Side-chain recognition between a nanobody and adenosylcobinamide kinase

The target was adenosylcobinamide kinase from Eubacteriales, an enzyme of vitamin B12 biosynthesis. Its site combined helical surfaces with a loop rich in charged residues.

Target sequence: MILITGGSFQGKTEFAVMRFPERERIVHFEEQVRDWIREGLDPICQTERLVKEHPDSVVVIDEIGSGIVPMNQEERIWREAVGRAGCKIAESAVEVYRVMSGIGIRIK

Starting nanobody sequence: QLQLVESGGGLVQAGGSMRLSCAASGSTSSDDSGWHRQAPGKQRELVAAIVEGRTIYDDSVKGRFTISRDNTKNTVYLQMNSLKVEDTAVYYCARYGDVIVLRLYWGQGTQVTVSS

Predicted complex (target, then binder):
């Protein structure tokens, strides 16, 4: 599994396509986590299932816990869940990249 | 089931032009599309892609090739201009499907041969 993270609009998906052009992709994973929460599913259990079923995929996640943002409870639950799911993916990933301004830096 | 039908390949003289087409039958959950090529004895490589509405090109084809999509026909094109002998390869279209995991679906390939 490959994890690609970074801020919104930093070119993460383009980096994923250029670097790993023939791999399956899971893009906007932070929004998938939001959908699971709204469906009443446990996002950590769902993440563990994806890691098991798609061990060779590239996962793209926005860093949504960066910055100072006052948030309602739903946004706090979502942000915490994305952080925990990202950690679960990073544990299984053979490579982890952070993308900033279109430039990918390998951090694992 | 997603099925991809490529057309437009063949023999062309160096400096010439050719347009490849890839029509999809079936549903796709993503507008993401791509063209890859495999030259004899080489690994398949990305040529061009449309990713979230943006185009990406391999450096070897920038300025010569153009990827485009006609959503009303569910068809992706590769316009190839100023063709070179090194562009000779089997060209595969790729489309992305499914809901959560974007998997690559491949066409059968179409041969492009550029003669000097």
């Amino acid at each position: 599994m490959i994890l690609i993270t970074g801020g919104s609009f930093q070119g993460k998906t383009e980096f994923a396509v250029m670097r790993f052009p023939e791999r399956e992709r899971i893009v906007h994973f932070e929004e998938q986590v939001r959908d699971w929460i709204r469906e009443g599913l446990d996002p950590i259990c769902q993440t563990e299932r994806l890691v098991k079923e798609h061990p060779d995929s590239v996962v793209v996640i926005d860093e949504i816990g960066s910055g100072i943002v006052p948030m309602n409870q739903e946004e706090r639950i979502w942000r915490e869940a994305v952080g925990r799911a990202g950690c679960k993916i990073a544990e299984s990933a053979v490579e982890v990249y952070r993308v900033m301004s279109g430039i990918g830096i390998r951090i694992k | 089931q997603l099925q991809l039908v490529e057309s437009g390949g063949g023999l062309v003289q160096a400096g010439g032009s050719m347009r490849l087409s890839c029509a999809a039958s079936g549903s796709t959950s993503s507008d993401d599309s791509g063209w890859h090529r495999q030259a004899p004895g080489k690994q398949r490589e990305l040529v061009a892609a449309i990713v979230e509405g943006r185009t990406i090109y391999d450096d070897s084809v920038k300025g010569r090739f153009t990827i485009s999509r006609d959503n009303t026909k569910n068809t992706v094109y590769l316009q190839m201009n100023s063709l070179k002998v090194e562009d000779t390869a089997v060209y595969y279209c790729a489309r992305y499907g499914d809901v959560i995991v974007l998997r690559l679906y491949w066409g059968q390939g179409t041969q492009v041969t550029v003669s000097s």

Every structure and binding outcome described here was predicted by computation rather than measured. Residues are numbered sequentially along each chain, not by an antibody scheme.

In the starting design, the binder's CDR2 lay against the target helix bearing T13, E14, V17 and M18, while CDR3 and several framework residues met the target loop from P21 to H28. Each step changed the baseline, meaning the best binder so far.

The first step made the change E52D, and binding was expected to fall far below the baseline. In CDR2, E52 had rested against target T13 and hydrogen-bonded to target H28. The variant could not be placed reliably on the target. Aspartate keeps the charge but is one methylene shorter, so reach may have mattered.

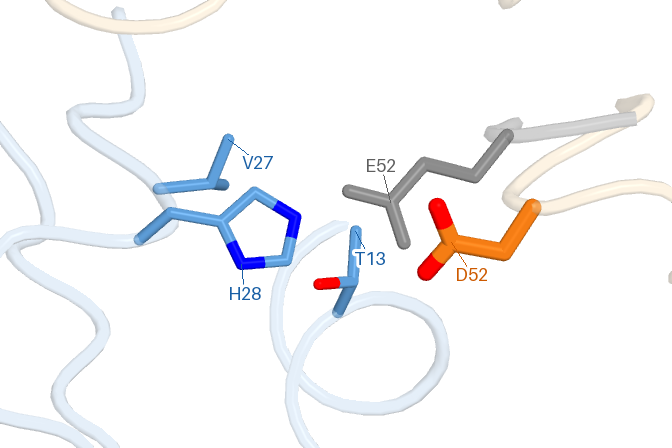
E52D beside target T13, V27 and H28, with the old side chain gray, the new one orange and target residues blue. These views use one predicted model apiece and draw its polar contacts as dashes; the description keeps to bonds found in a majority of the models.

Incorporating I100Q and L102D into CDR3 was predicted to reduce affinity sharply. I100 had touched target Q32, while L102 had lain against target R25 and V27 and shared a backbone hydrogen bond with R25. No dependable complex emerged. Losing nonpolar surface was a plausible cause, though neither change could be blamed alone.

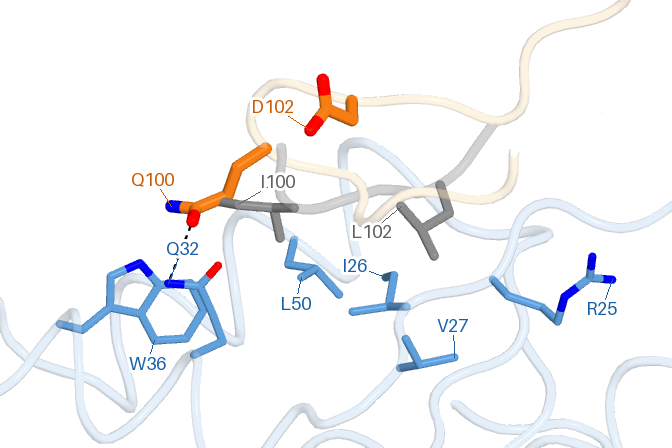
I100Q and L102D with target R25, I26, V27, Q32, W36 and L50.

Introducing R103N into CDR3 lowered the predicted affinity. Arginine had lain along target E24 and formed a salt bridge with it, whereas the short, neutral asparagine only grazed it. Binder V101 also lost contact with target E24 and I26, suggesting that the arginine helped to seat its neighbours.

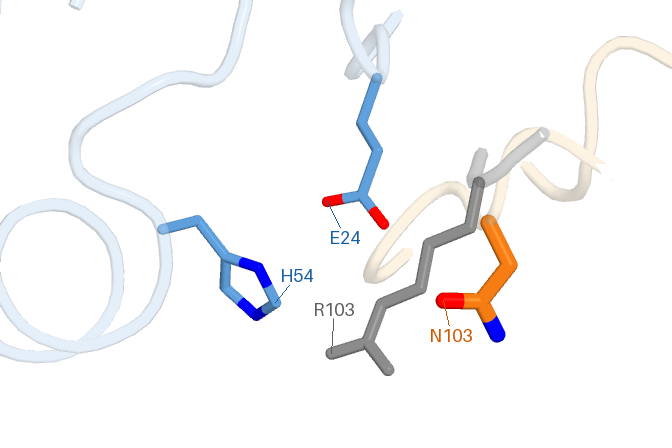
R103N with target E24 and H54.

When V101N was set against the baseline, the predicted advantage went to the baseline. This CDR3 valine had nestled among target E24, I26 and H54, but asparagine found no lasting partner. Binder I100 left target Q32, and binder L102 gained target I26 but lost V27 and the backbone bond to R25. The valine apparently kept the loop in register.

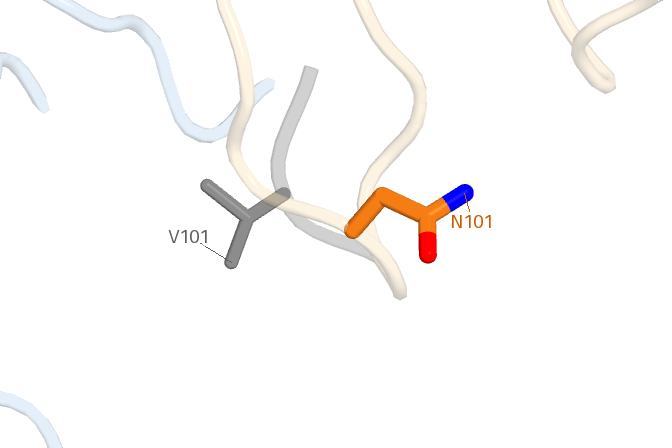
V101N, with the old binder laid onto the new pose and no target residue near enough to draw.

Had the binder taken on D32I and L102R, the predicted result would have been a large loss of binding. D32, in CDR1, had only brushed target R25, against which binder L102 also lay. The variant had no convincing placement. Removing a negative charge and adding a positive one near that arginine could both have been unfavorable.

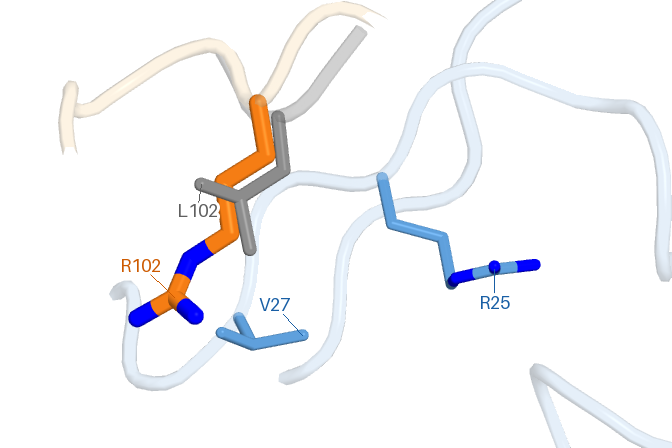
L102R with target R25 and V27.

With R54G and L104F, binding was expected to decrease steeply. R54 in CDR2 had formed a salt bridge with target E14, and L104 in CDR3 had leaned on target E22. Glycine cannot make that bridge and phenylalanine needs more room, but the modelled complex was too uncertain to show what happened at either position.

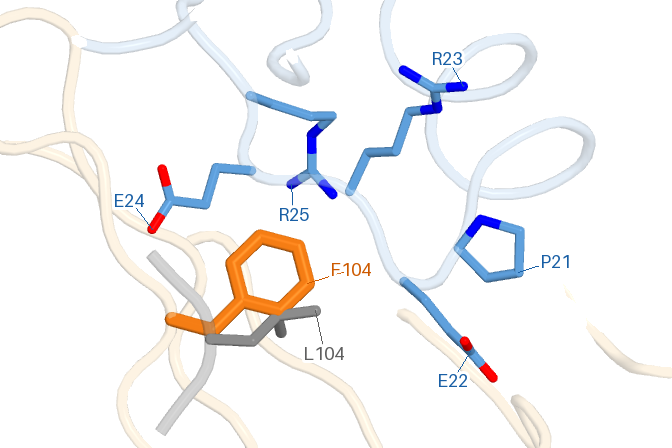
L104F with target P21, E22, R23, E24 and R25.

Incorporating V51I was predicted to reduce affinity greatly. The CDR2 valine had fitted against T13 and V17 on the target helix. Isoleucine adds just one carbon, yet no reliable binding arrangement remained, hinting that there was little room to spare.

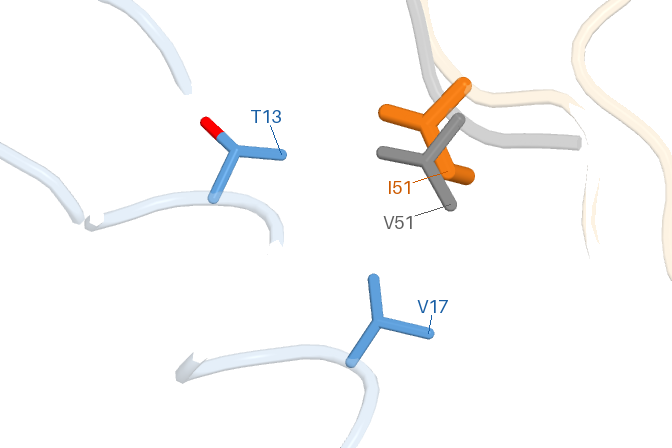
V51I with target T13 and V17.

Introducing R54K and L102M kept the predicted affinity about level, and the baseline was retained. Lysine preserved the salt bridge to target E14, while methionine preserved the contacts with target R25 and V27, backbone bond included. Binder V51 lost touch with target T13. Both positions seemed to tolerate a substitute of similar chemistry.

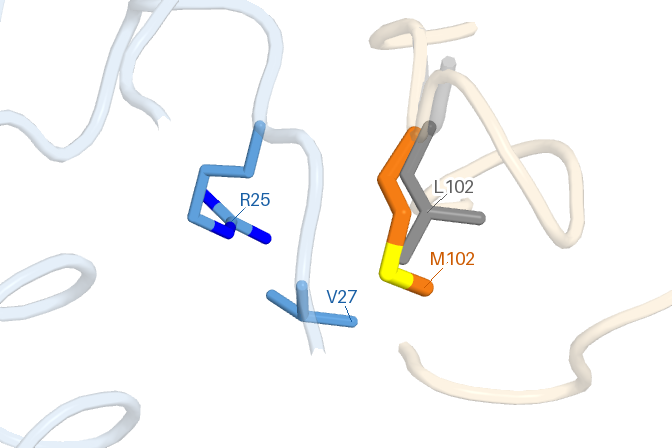
L102M with target R25 and V27.

Between R103M and the baseline, predicted binding favored the baseline. Methionine is long but uncharged, and it made only glancing contact with target E24, the arginine's salt-bridge partner. Binder E52 also came close to the like charge of target E14. Length alone appeared insufficient at position 103.

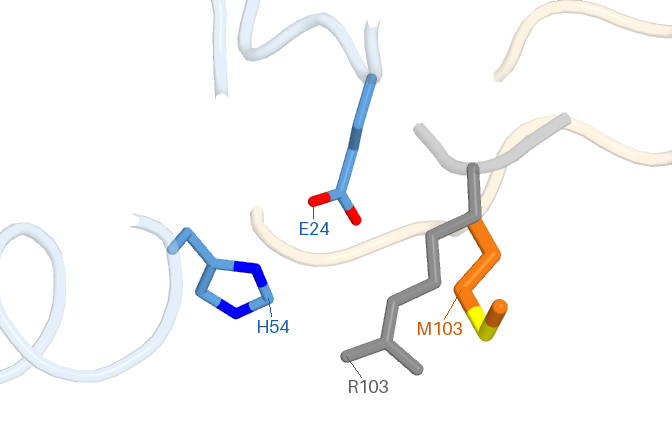
R103M with target E24 and H54.

Had the binder adopted D32W, a severe loss of binding would have been expected. The aspartate's faint contact with target R25 hardly explained why the variant lacked a credible bound position. The bulky indole may have crowded the interface, or the negative charge may have helped from a distance.

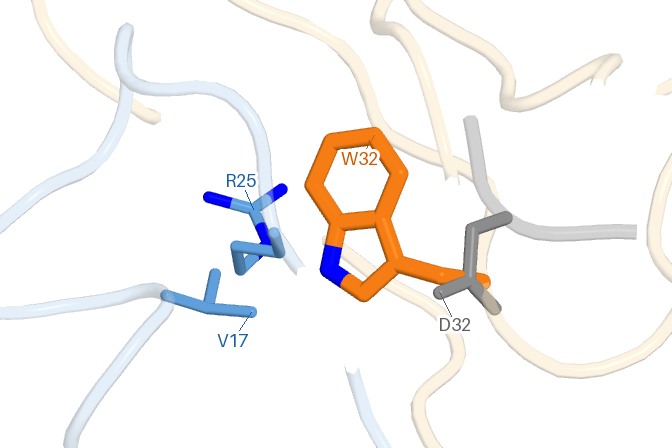
D32W with target V17 and R25.

Once I56M and R103S were made, binding was expected to decrease relative to the baseline. In CDR2, methionine covered target E14, V17 and M18 as isoleucine had. Serine had no stable hold on target E24, and binder V101 lost that residue too. The resemblance to earlier steps pointed toward position 103, although I56M was not tested alone.

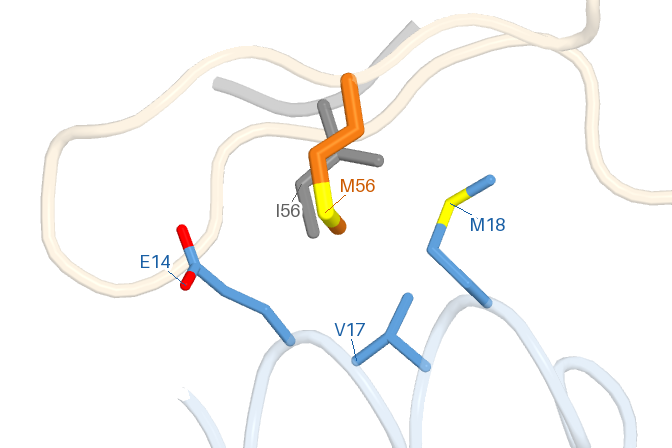
I56M with target E14, V17 and M18.

Incorporating D32P was computed to cut affinity sharply. Where aspartate had sat at the fringe of target R25, proline offered no charge, and the complex became ill defined. Its rigid ring may also have distorted CDR1, but what every replacement here shared was loss of the carboxylate.

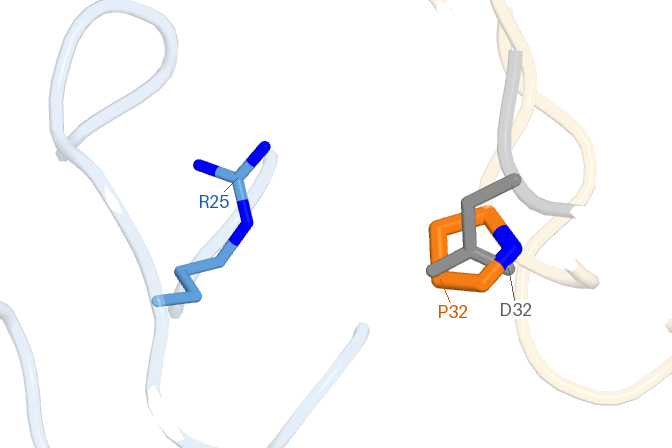
D32P with target R25.

Introducing V51I and R103G lowered the predicted affinity greatly, leaving no trustworthy placement. The pair altered the side chain facing target T13 and V17 and removed the partner of target E24. V51I alone had already fared similarly, so the glycine's share was unknown.

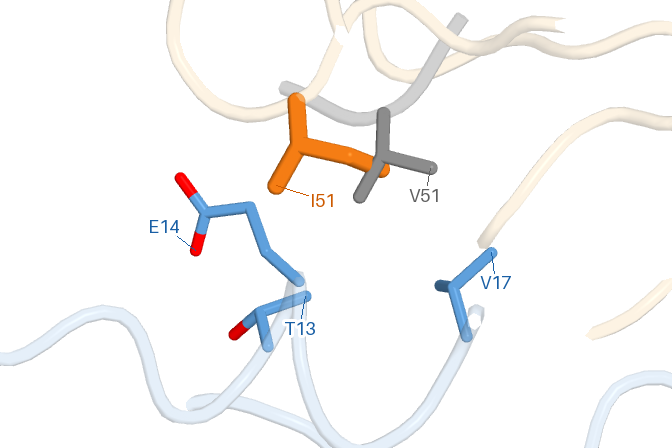
V51I with target T13, E14 and V17.

When I100E was set against the baseline, the predicted advantage went to the variant. Isoleucine had touched target Q32, whereas glutamate formed a salt bridge with target R49 and lay against target L50. It probably suited this helix by offering a carboxylate to the arginine and methylene groups to the leucine. I100E was carried forward in the new baseline.

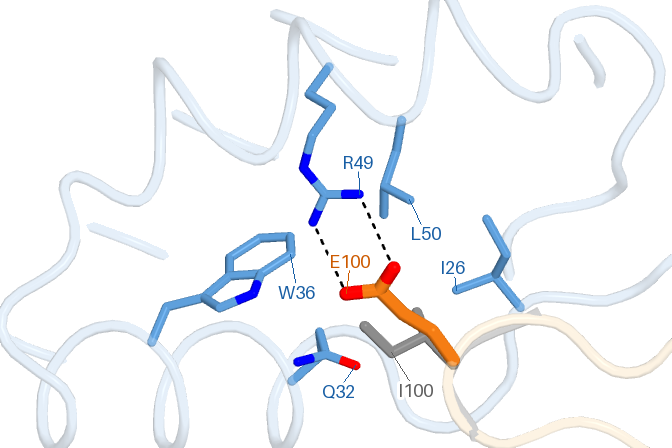
I100E with target I26, Q32, W36, R49 and L50.

Had this binder taken on Y96D, the predicted result would have been a heavy loss of binding. The CDR3 tyrosine had rested on target R25, and the variant found no well-defined fit. Although aspartate complements arginine in charge, it was probably too small to replace the broad aromatic surface.

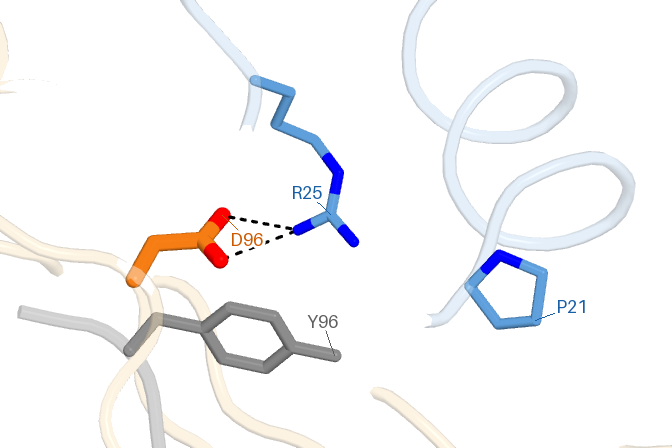
Y96D with target P21 and R25.

With T28L and S33A in CDR1, binding was expected to increase over the baseline, and both changes were kept. Neither position made persistent contact with the target before or after, so the contacts did not explain the gain. An effect on loop shape was possible, but could not be assigned to either change.

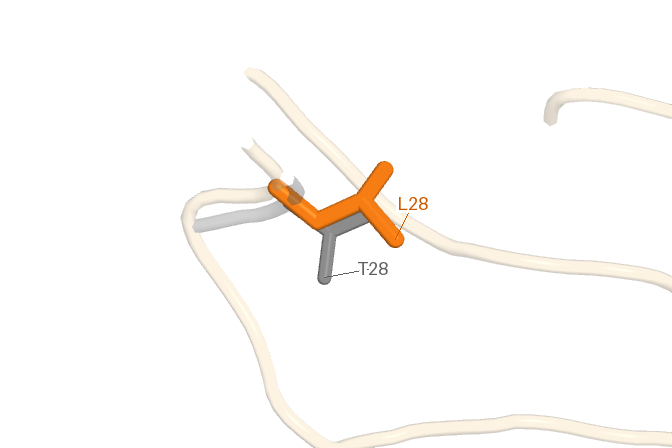
T28L, with no target residue near enough to draw.

Incorporating E52V was predicted to reduce affinity severely. Glutamate had touched target T13 and H28, and the valine side chain could not replace its hydrogen bond to the histidine. As with aspartate, no reliable complex formed, suggesting a need for both length and a polar tip.

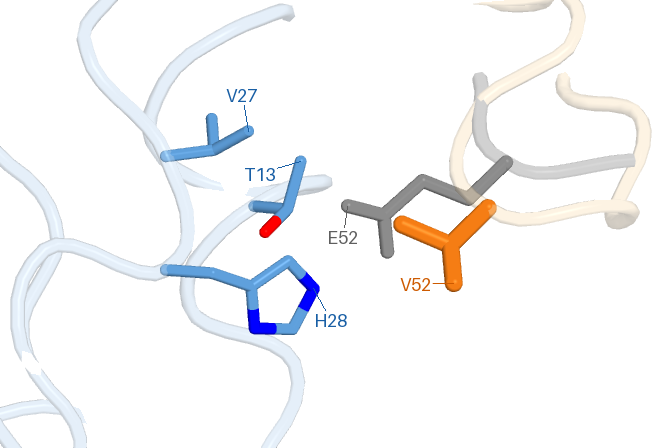
E52V with target T13, V27 and H28.

The best design overall carried T28L, S33A and I100E. It was predicted to bind far better than the start, with moderate confidence in the modelled interface. In that model, binder E100 paired with target R49 and hydrogen-bonded to target W36. Target R25 received a salt bridge from binder D32 and a hydrogen bond from binder Y96, while binder R103 lay against target E24 without its earlier salt bridge.

Final nanobody sequence: QLQLVESGGGLVQAGGSMRLSCAASGSLSSDDAGWHRQAPGKQRELVAAIVEGRTIYDDSVKGRFTISRDNTKNTVYLQMNSLKVEDTAVYYCARYGDVEVLRLYWGQGTQVTVSS

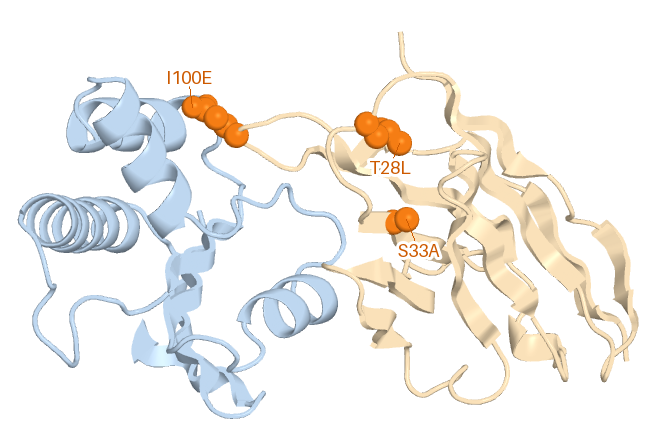
The whole final complex, with the target pale blue, the binder pale orange and the side chains changed by T28L, S33A and I100E as orange spheres.

Along the target loop, the predictions favored a binder with aromatic Y96 and acidic D32 beside target R25, compact nonpolar V101 against target I26, leucine or perhaps methionine at 102 over target V27, and R103 facing target E24. Glutamate at binder position 100 extended the interface to target R49. In CDR2 they favored V51 against target T13 and V17, E52 reaching target H28, a positive charge at 54 for target E14, and a nonpolar side chain at 56. Binder H36, R44, L46, L104 and W106 covered target P21 and E22, though none was tested alone, and binder L28 and A33 were favored as a pair.

The predictions argued against enlarging binder position 51, shortening 52, removing the charge at 32 or 103, trading the ring at 96 for a small acid, or making 101 and probably 102 polar.